# Side-chain substitutions in a minibinder against a site-specific integrase

The target is a site-specific integrase from Pseudomonadota, or possibly one domain of it. The site combines a largely nonpolar helical patch with a neighbouring surface of strands and loops, and a 68-residue minibinder lies across both using two helices.

Target sequence: MSRSEGRSEQQGNDPGQPHPPCADEESRLLAAVAPIGRRNPDMLPLVQLALQTAMRRGELLALERTNVDLDAQTAYLPTSKNGMPRMVPLSRVAVELLRAMPINTHERVFSISAPTLAAAFKRATQRALIPNLRFHDLRHTATSRMADKVPNLIELAAITGHQSLQMLKRYYHPNAKILAAKLG

Starting binder sequence: QKFMTKEEFFEIQALIVEAAKQAKDDEELEILLKLLIALWRAFSASIRERRRANKKKKKKSKSKWKKR

Computed backbone of the complex, before any changes:
């Protein structure tokens, strides 16, 4: 009888709506991309790096080994159709993640193709019981977490590469969930 | 002749971020964001020029070994 008739159905939490993963969903996703069996070994480090850097899917796939400087803890992202060139600071976790990846002859850090990534990610979200999670939601999650720790809009832009003040302000005008947490 | 170093890039970026702490309105934030974008473009150009110079060195070395 304690029904969700109180409009507990929110677009962000509905199975049919995109949403950033909560901590529990993130843990299930990471387990679902772990390199078990025939799973592509790029999936786990790629998802982890997305969560550490807020890089877009295309930026992660285009990342070249020559543009990563693990000693300086930076990754250079060249110009793309949708992104300005920038230097992404790498957390120590991101540096260790990248350092642990196999050395190979490929110019790119991740060898997985875009179609293979899309298919593998969809299977992983199904295994994790979060089928409506999109890869782009990882960037939203990472950016939101950074905004909670980095109160300066310009500093956030320096990390994430957002070029619109309006877009950056969306992360600093918390939705009802974030505001409720602060009140509670 | 000198290319912007990563250390110089981060130093300048830090100054822009520090200035943002004193921004009073959206107009000041927009100016600072434009400065940040300009910094990114300048650094990108510096890296591209360094890579272009290195490619020319490799191309000259490779042509030394090729014959018609």
């Amino acid at each position: 009888m304690s029904r969700s008739e109180g409009r507990s159905e929110q677009q962000g939490n509905d199975p049919g709506q995109p949403h950033p993963p909560c901590a529990d969903e993130e843990s299930r996703l990471l387990a679902a991309v772990a390199p078990i069996g025939r799973r592509n070994p790029d999936m786990l480090p790629l998802v982890q790096l997305a969560l550490q850097t807020a890089m877009r899917r295309g930026e992660l796939l285009a990342l070249e080994r020559t543009n990563v400087d693990l000693d300086a803890q930076t990754a250079y992202l060249p110009t793309s159709k949708n992104g300005m060139p920038r230097m992404v600071p790498l957390s120590r976790v991101a540096v260790e993640l990248l350092r642990a990846m196999p050395i190979n002859t490929h110019e790119r850090v991740f060898s997985i193709s875009a179609p293979t990534l899309a298919a593998a990610f969809k299977r992983a979200t199904q295994r994790a019981l979060i089928p409506n999670l999109r890869f782009h939601d990882l960037r939203h999650t990472a950016t939101s977490r950074m905004a909670d720790k980095v109160p300066n809009l310009i500093e956030l832009a320096a990390i994430t590469g957002h070029q619109s003040l309006q877009m950056l302000k969306r992360y600093y005008h918390p939705n009802a969930k974030i505001l409720a947490a602060k009140l509670g | 002749q000198k290319f912007m170093t990563k250390e110089e890039f981060f130093e300048i970026q830090a100054l822009i971020v520090e200035a943002a702490k004193q921004a009073k309105d959206d107009e000041e934030l927009e100016i600072l964001l434009k400065l940040l974008i300009a910094l990114w473009r300048a650094f990108s150009a510096s890296i591209r020029e360094r890579r272009r110079a290195n490619k020319k060195k490799k191309k000259k070395s490779k042509s030394k070994w090729k014959k018609r």

The helical patch includes the target's Ile154, Ala157, Ala158, Leu165 and Leu168. Beside it lie Tyr76, Arg86 and Met87 on strands, and Met84 and Pro85 in a loop. All structures and binding effects here are model predictions, and experiments might show otherwise. Each trial modifies the parent, the best design so far, and is compared with it.

## Trial 1: K24S

Replacing the binder's Lys24 with serine leaves computed binding about the same, and the parent stays. Neither side chain makes steady contact with the target from this loop. Elsewhere, contacts shift around the target's Tyr76 and Met87, and the salt bridge from binder Lys6 to Asp69 disappears, with no evident net cost.

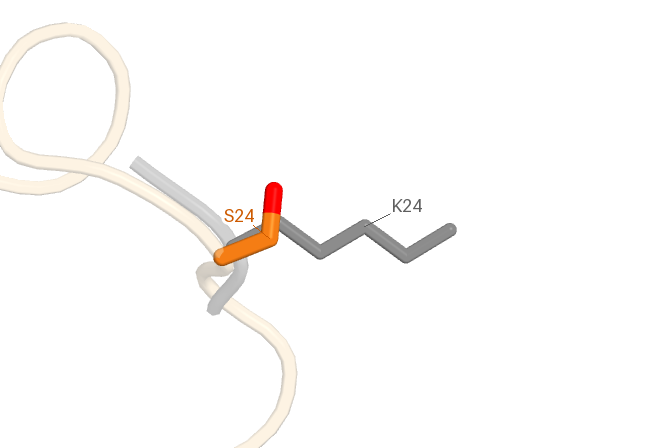
The K24S substitution, with the old side chain gray and the new one orange; target residues, blue in close-ups, are too distant to appear. These views use one predicted model apiece and draw its polar contacts as dashes; the text follows the consensus of the predictions, so the two can differ.

## Trial 2: L33I

With isoleucine in place of Leu33, computed binding goes down, and the substitution is rejected. Leucine, on the second helix, nestles among the target's Ile154, Gln163, Ser164, Leu165 and Leu168, whereas isoleucine retains only Ile154 and Leu165. The two are equally large and similarly hydrophobic, so shape probably matters: isoleucine branches nearer the backbone and fills the space differently.

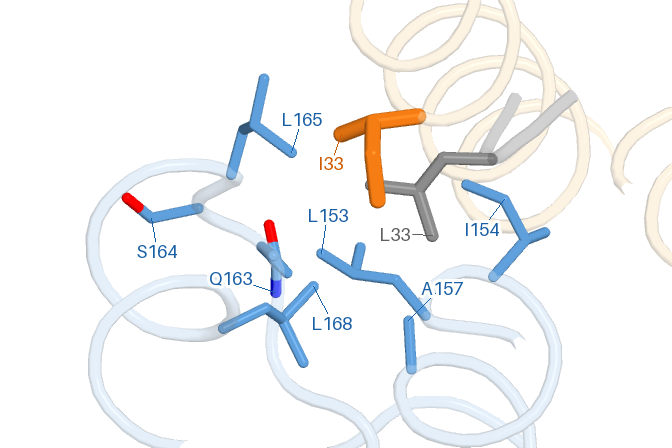
L33I beside target residues including Ile154, Gln163, Ser164, Leu165 and Leu168.

## Trial 3: W40N

Exchanging Trp40 for asparagine makes computed binding go up, and this variant becomes the parent. Tryptophan reaches from the second helix to the target's Arg86, Ala157, Ala158 and Gly161. Asparagine keeps Arg86 and turns to Met84 and Pro85, while binder Glu30 gains contact with Leu165 and binder Leu29 loses Ile154. A compact polar group may suit this loop edge better than a bulky ring, although no new hydrogen bond appears.

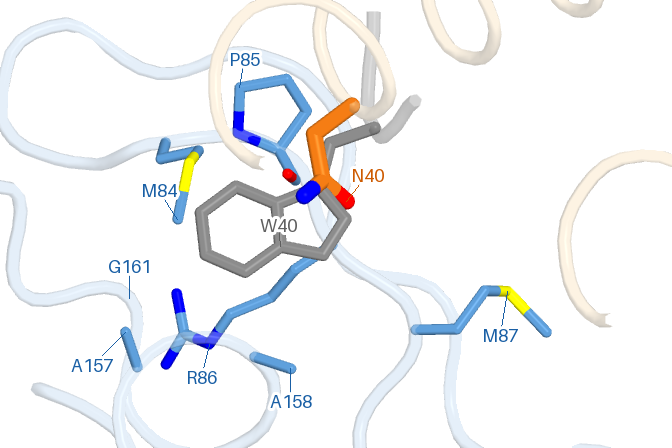
W40N with the target's Met84, Pro85, Arg86, Ala157, Ala158 and Gly161.

## Trial 4: E30K, L32F and L33Q

When E30K, L32F and L33Q are combined, computed binding goes down sharply, and the parent is kept. The variant has no reliable predicted placement on the target. In the parent, Glu30 touches the target's Leu165, Leu32 touches Ile154, and Leu33 meets both. A polar glutamine in this nonpolar patch is a plausible cause, but the charge reversal and larger ring may contribute.

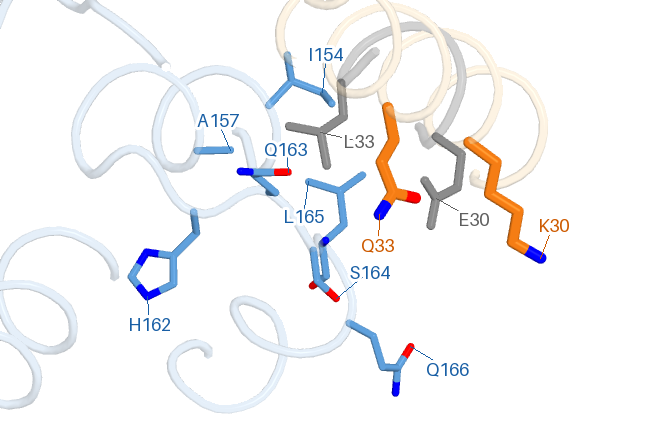
L33Q and E30K near the target's Ile154, Gln163 and Leu165.

## Trial 5: F43L

The F43L substitution makes little difference to computed binding and is not retained. Phenylalanine on the second helix rests against the target's Tyr76 and Met87, and leucine keeps only Met87. An aromatic ring therefore seems dispensable here when another hydrophobic group replaces it.

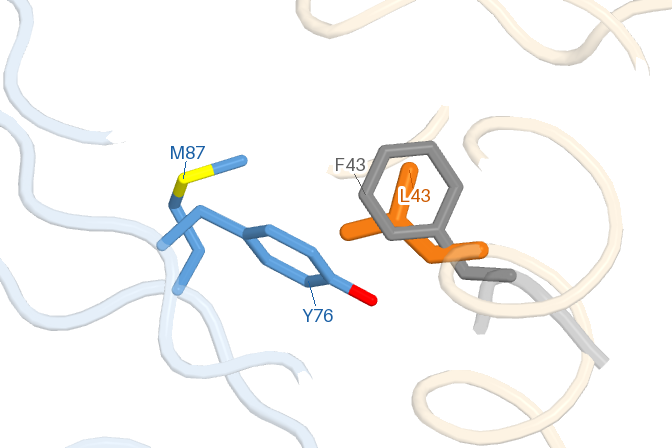
F43L next to the target's Tyr76 and Met87.

## Trial 6: K6R

Computed binding holds roughly steady when Lys6 becomes arginine, so the parent stands. From the first helix, lysine forms a salt bridge with the target's Asp69 and touches Met87. Arginine instead hydrogen-bonds to Thr74, apparently an even trade.

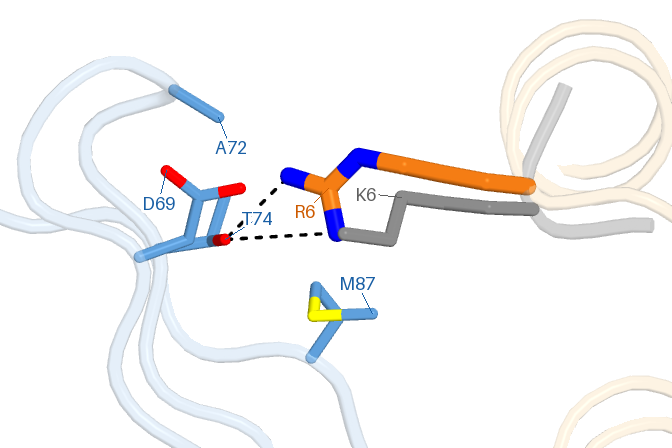
K6R with the target's Asp69, Ala72, Thr74 and Met87.

## Trial 7: V17A, L33K and I47V

Together, V17A, L33K and I47V send computed binding far down and are discarded. No dependable pose emerges. The parent's Val17 lies against the target's Ile154 and Glu155 and has a backbone hydrogen bond with Asn152, while its Ile47 meets Tyr76. Both side chains shrink as lysine brings a charge into Leu33's hydrophobic surroundings. Burying that charge is probably costly, though its effect is not isolated.

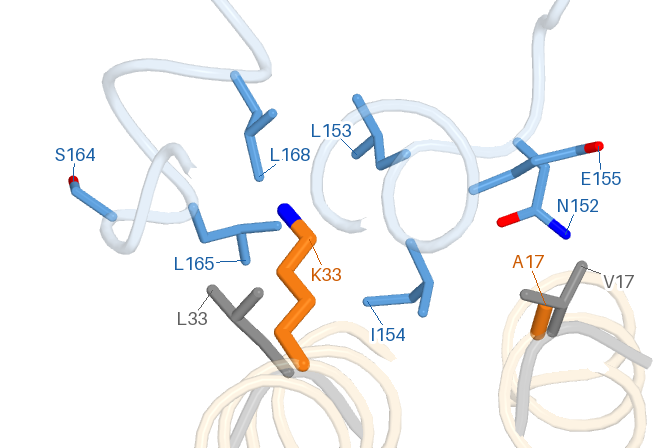
L33K and V17A, overlaid on the parent's pose, near the target's Asn152, Ile154, Glu155 and Leu165.

## Trial 8: F10R, Q13N and R41K

With F10R, Q13N and R41K, computed binding goes down, leaving the parent in place. Phe10 covers the target's Thr74 and Met87, but arginine only grazes Ala72, and binder Phe9 also loses Met87. Shortening Gln13 to asparagine loosens its contact with target Ala158, while position 41 is marginal with either side chain. Reduced nonpolar packing along the first helix may explain the combined result.

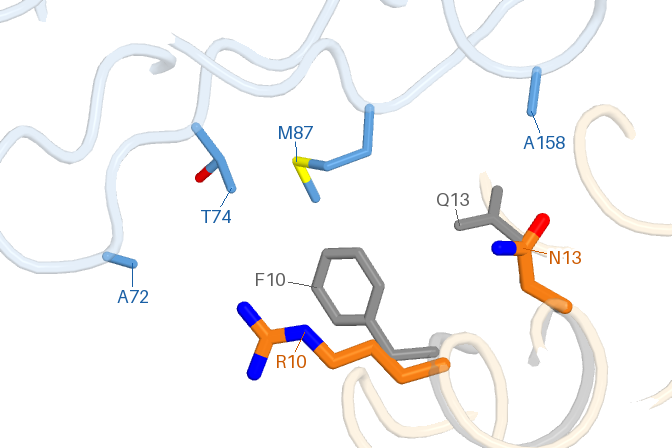
F10R and Q13N with the target's Ala72, Thr74, Met87 and Ala158.

## Trial 9: L29F, L32H and F43L

Computed binding goes down steeply with L29F, L32H and F43L, and the set is dropped. Phe29 extends leucine's contact with target Leu165 to Leu153 and Ile154, but His32 scarcely reaches Ile154, which Leu32 covers. Leu43 keeps both Tyr76 and Met87. Binder Lys21 gains a salt bridge with Glu155, while binder Val17 loses its backbone hydrogen bond. Since F43L alone is neutral, crowding at position 29 or polarity at 32 is the likelier cause.

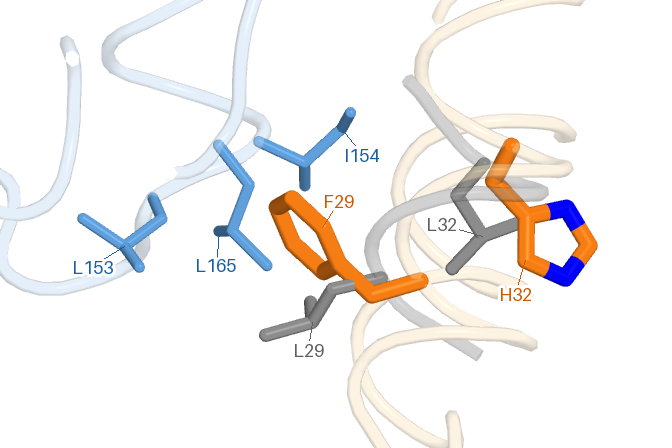
L29F and L32H beside the target's Leu153, Ile154 and Leu165.

## Trial 10: L33A

Trimming Leu33 to alanine drives computed binding down by a large margin, and the parent remains. The complex can no longer be modelled with confidence. A methyl group presumably cannot fill the space among the target's Ile154, Leu165 and Leu168. Taken with L33I, this suggests that both the volume and shape of leucine matter.

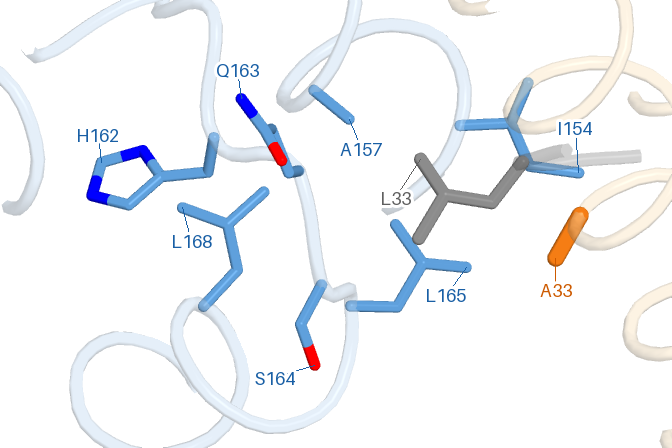
L33A amid target residues including Ile154, Leu165 and Leu168.

## Trial 11: E30I, I37H and N40V

Under E30I, I37H and N40V, computed binding goes down heavily, so none is kept. Ile30 still touches the target's Leu165, and His37 preserves isoleucine's contacts with Met84 and Gln163. Val40 holds Pro85 but gives up Met84 and Arg86, and binder Leu33 loses Ser164. A poorer fit along the target's loops is possible, but these modest shifts do not fully explain so large a decline.

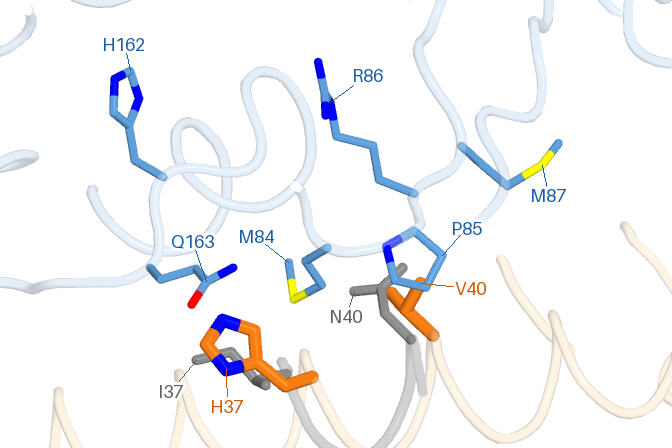
N40V and I37H near the target's Met84, Pro85, Arg86 and Gln163.

## Trial 12: A20I

Enlarging Ala20 to isoleucine takes computed binding far down, and the substitution is set aside. No trustworthy binding arrangement is predicted. Alanine on the first helix already sits against the target's Ile154, so a larger, branched side chain probably has no room.

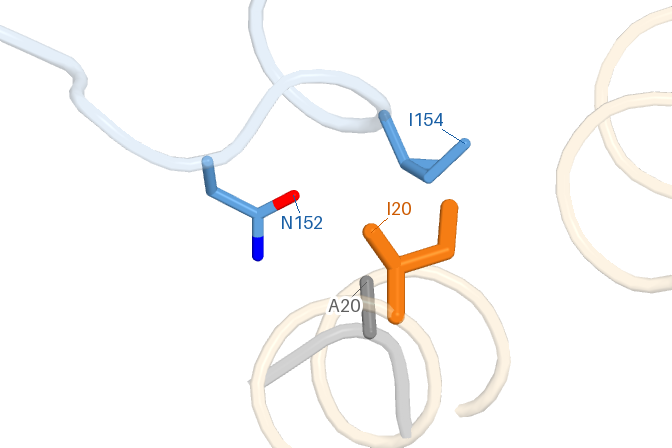
A20I, overlaid on the parent's pose, with the target's Asn152 and Ile154.

## Trial 13: E30Q, L33H and N40L

Computed binding goes down substantially with E30Q, L33H and N40L, and the parent is unchanged. Gln30 merely brushes the target's Leu165 and Gln166, while Leu40 keeps asparagine's partners. His33 hydrogen-bonds to the backbone of target His162 but loses Ser164 and Leu168. The binder's Asp26 and Leu29 also lose Leu165, and its Ile37 loses Gln163. The new hydrogen bond apparently cannot offset the looser packing.

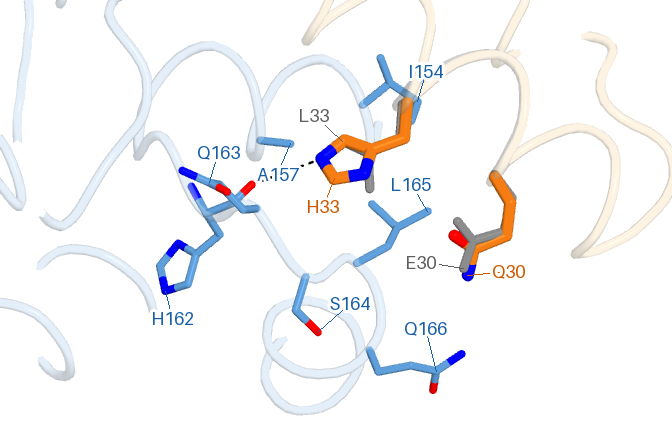
L33H and E30Q near the target's Ile154, His162, Leu165 and Gln166.

## Trial 14: L29K, L33A and I37V

Combining L29K, L33A and I37V brings computed binding down severely, and the variant is rejected. Its position on the target is uncertain. The substitutions alter the parent's contacts with target Leu165 at position 29 and with Met84 and Gln163 at position 37. However, L33A alone causes a large decline, so little can be inferred about the other two.

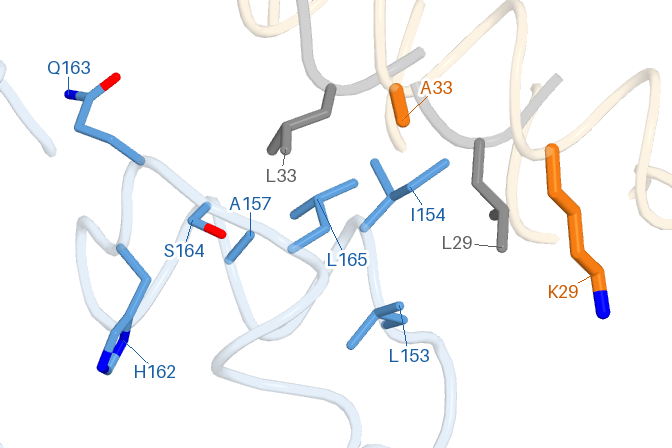
L33A and L29K with the target's Leu153, Ile154 and Leu165.

## Trial 15: V17F, K21A and I47V

With V17F, K21A and I47V, computed binding goes up, and all three pass into the new parent. Phe17 lacks the backbone hydrogen bond with target Asn152, but keeps Ile154 and Glu155 and extends to Ala158. Binder Leu29 also regains Ile154. Ala21, like lysine, only skims Asn152, and Val47 maintains the Tyr76 contact. Broader coverage of the target helix by the ring is a plausible explanation, although no variant tests V17F alone.

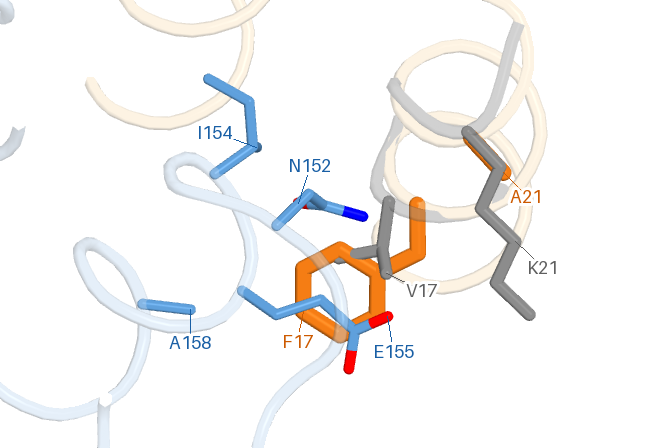
V17F and K21A beside the target's Asn152, Ile154, Glu155 and Ala158.

## Trial 16: D25S

Changing Asp25 to serine leaves computed binding essentially level, and the parent is retained. Neither residue engages the target steadily from this loop, which probably explains why the charge makes little difference.

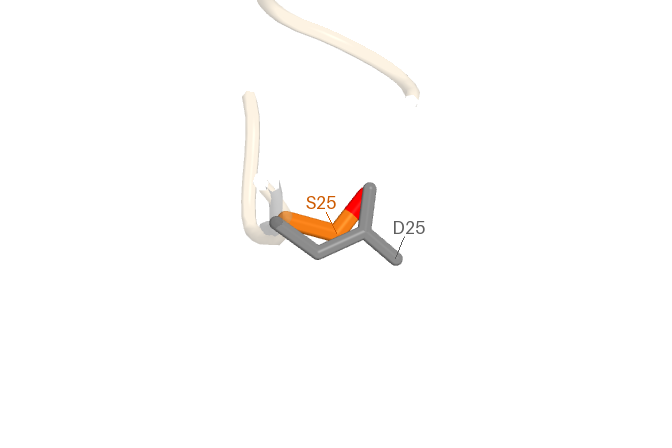
D25S, with no target residue near enough to be drawn.

## The final design

The best design is that of trial 15, carrying V17F, K21A, W40N and I47V. Its computed binding is far above the starting design's, and its interface is predicted with confidence.

Final binder sequence: QKFMTKEEFFEIQALIFEAAAQAKDDEELEILLKLLIALNRAFSASVRERRRANKKKKKKSKSKWKKR

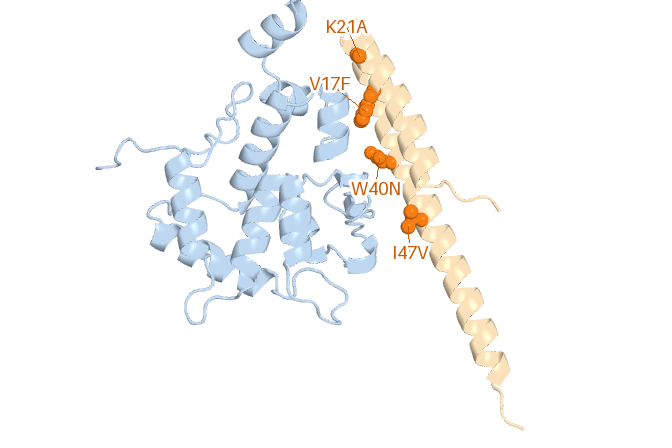
The final complex, with the target pale blue, the binder pale orange and the side chains that differ from the start as orange spheres.

## What the predictions favor

The predictions favor closely fitted hydrophobic packing on the target's helical patch. The clearest requirements are leucine at binder position 33, among Ile154, Leu165 and Leu168, and a small residue such as alanine at position 20, against Ile154. The binder's Leu29, Leu32, Leu36 and Phe17 complete this surface, though none is tested alone.

On the strands and loops, asparagine is favored over tryptophan at binder position 40. The binder's Phe9, Phe10 and Phe43 cover target Met87, with leucine tolerated at 43, while its Ile37 meets Met84 and its Val47 meets Tyr76. Polar links in the model join binder Asp26 to target Lys169, Ser44 to Tyr76 and Thr79, and Arg51 to Asn67, but their worth is untested. Binder positions 6, 24 and 25 accept the substitutions tried without benefit.

The changes to avoid are added bulk at position 20 and shrinking or reshaping Leu33. On the less direct evidence of combined substitutions, the predictions also disfavor polar or charged side chains at positions 10, 32 and 33.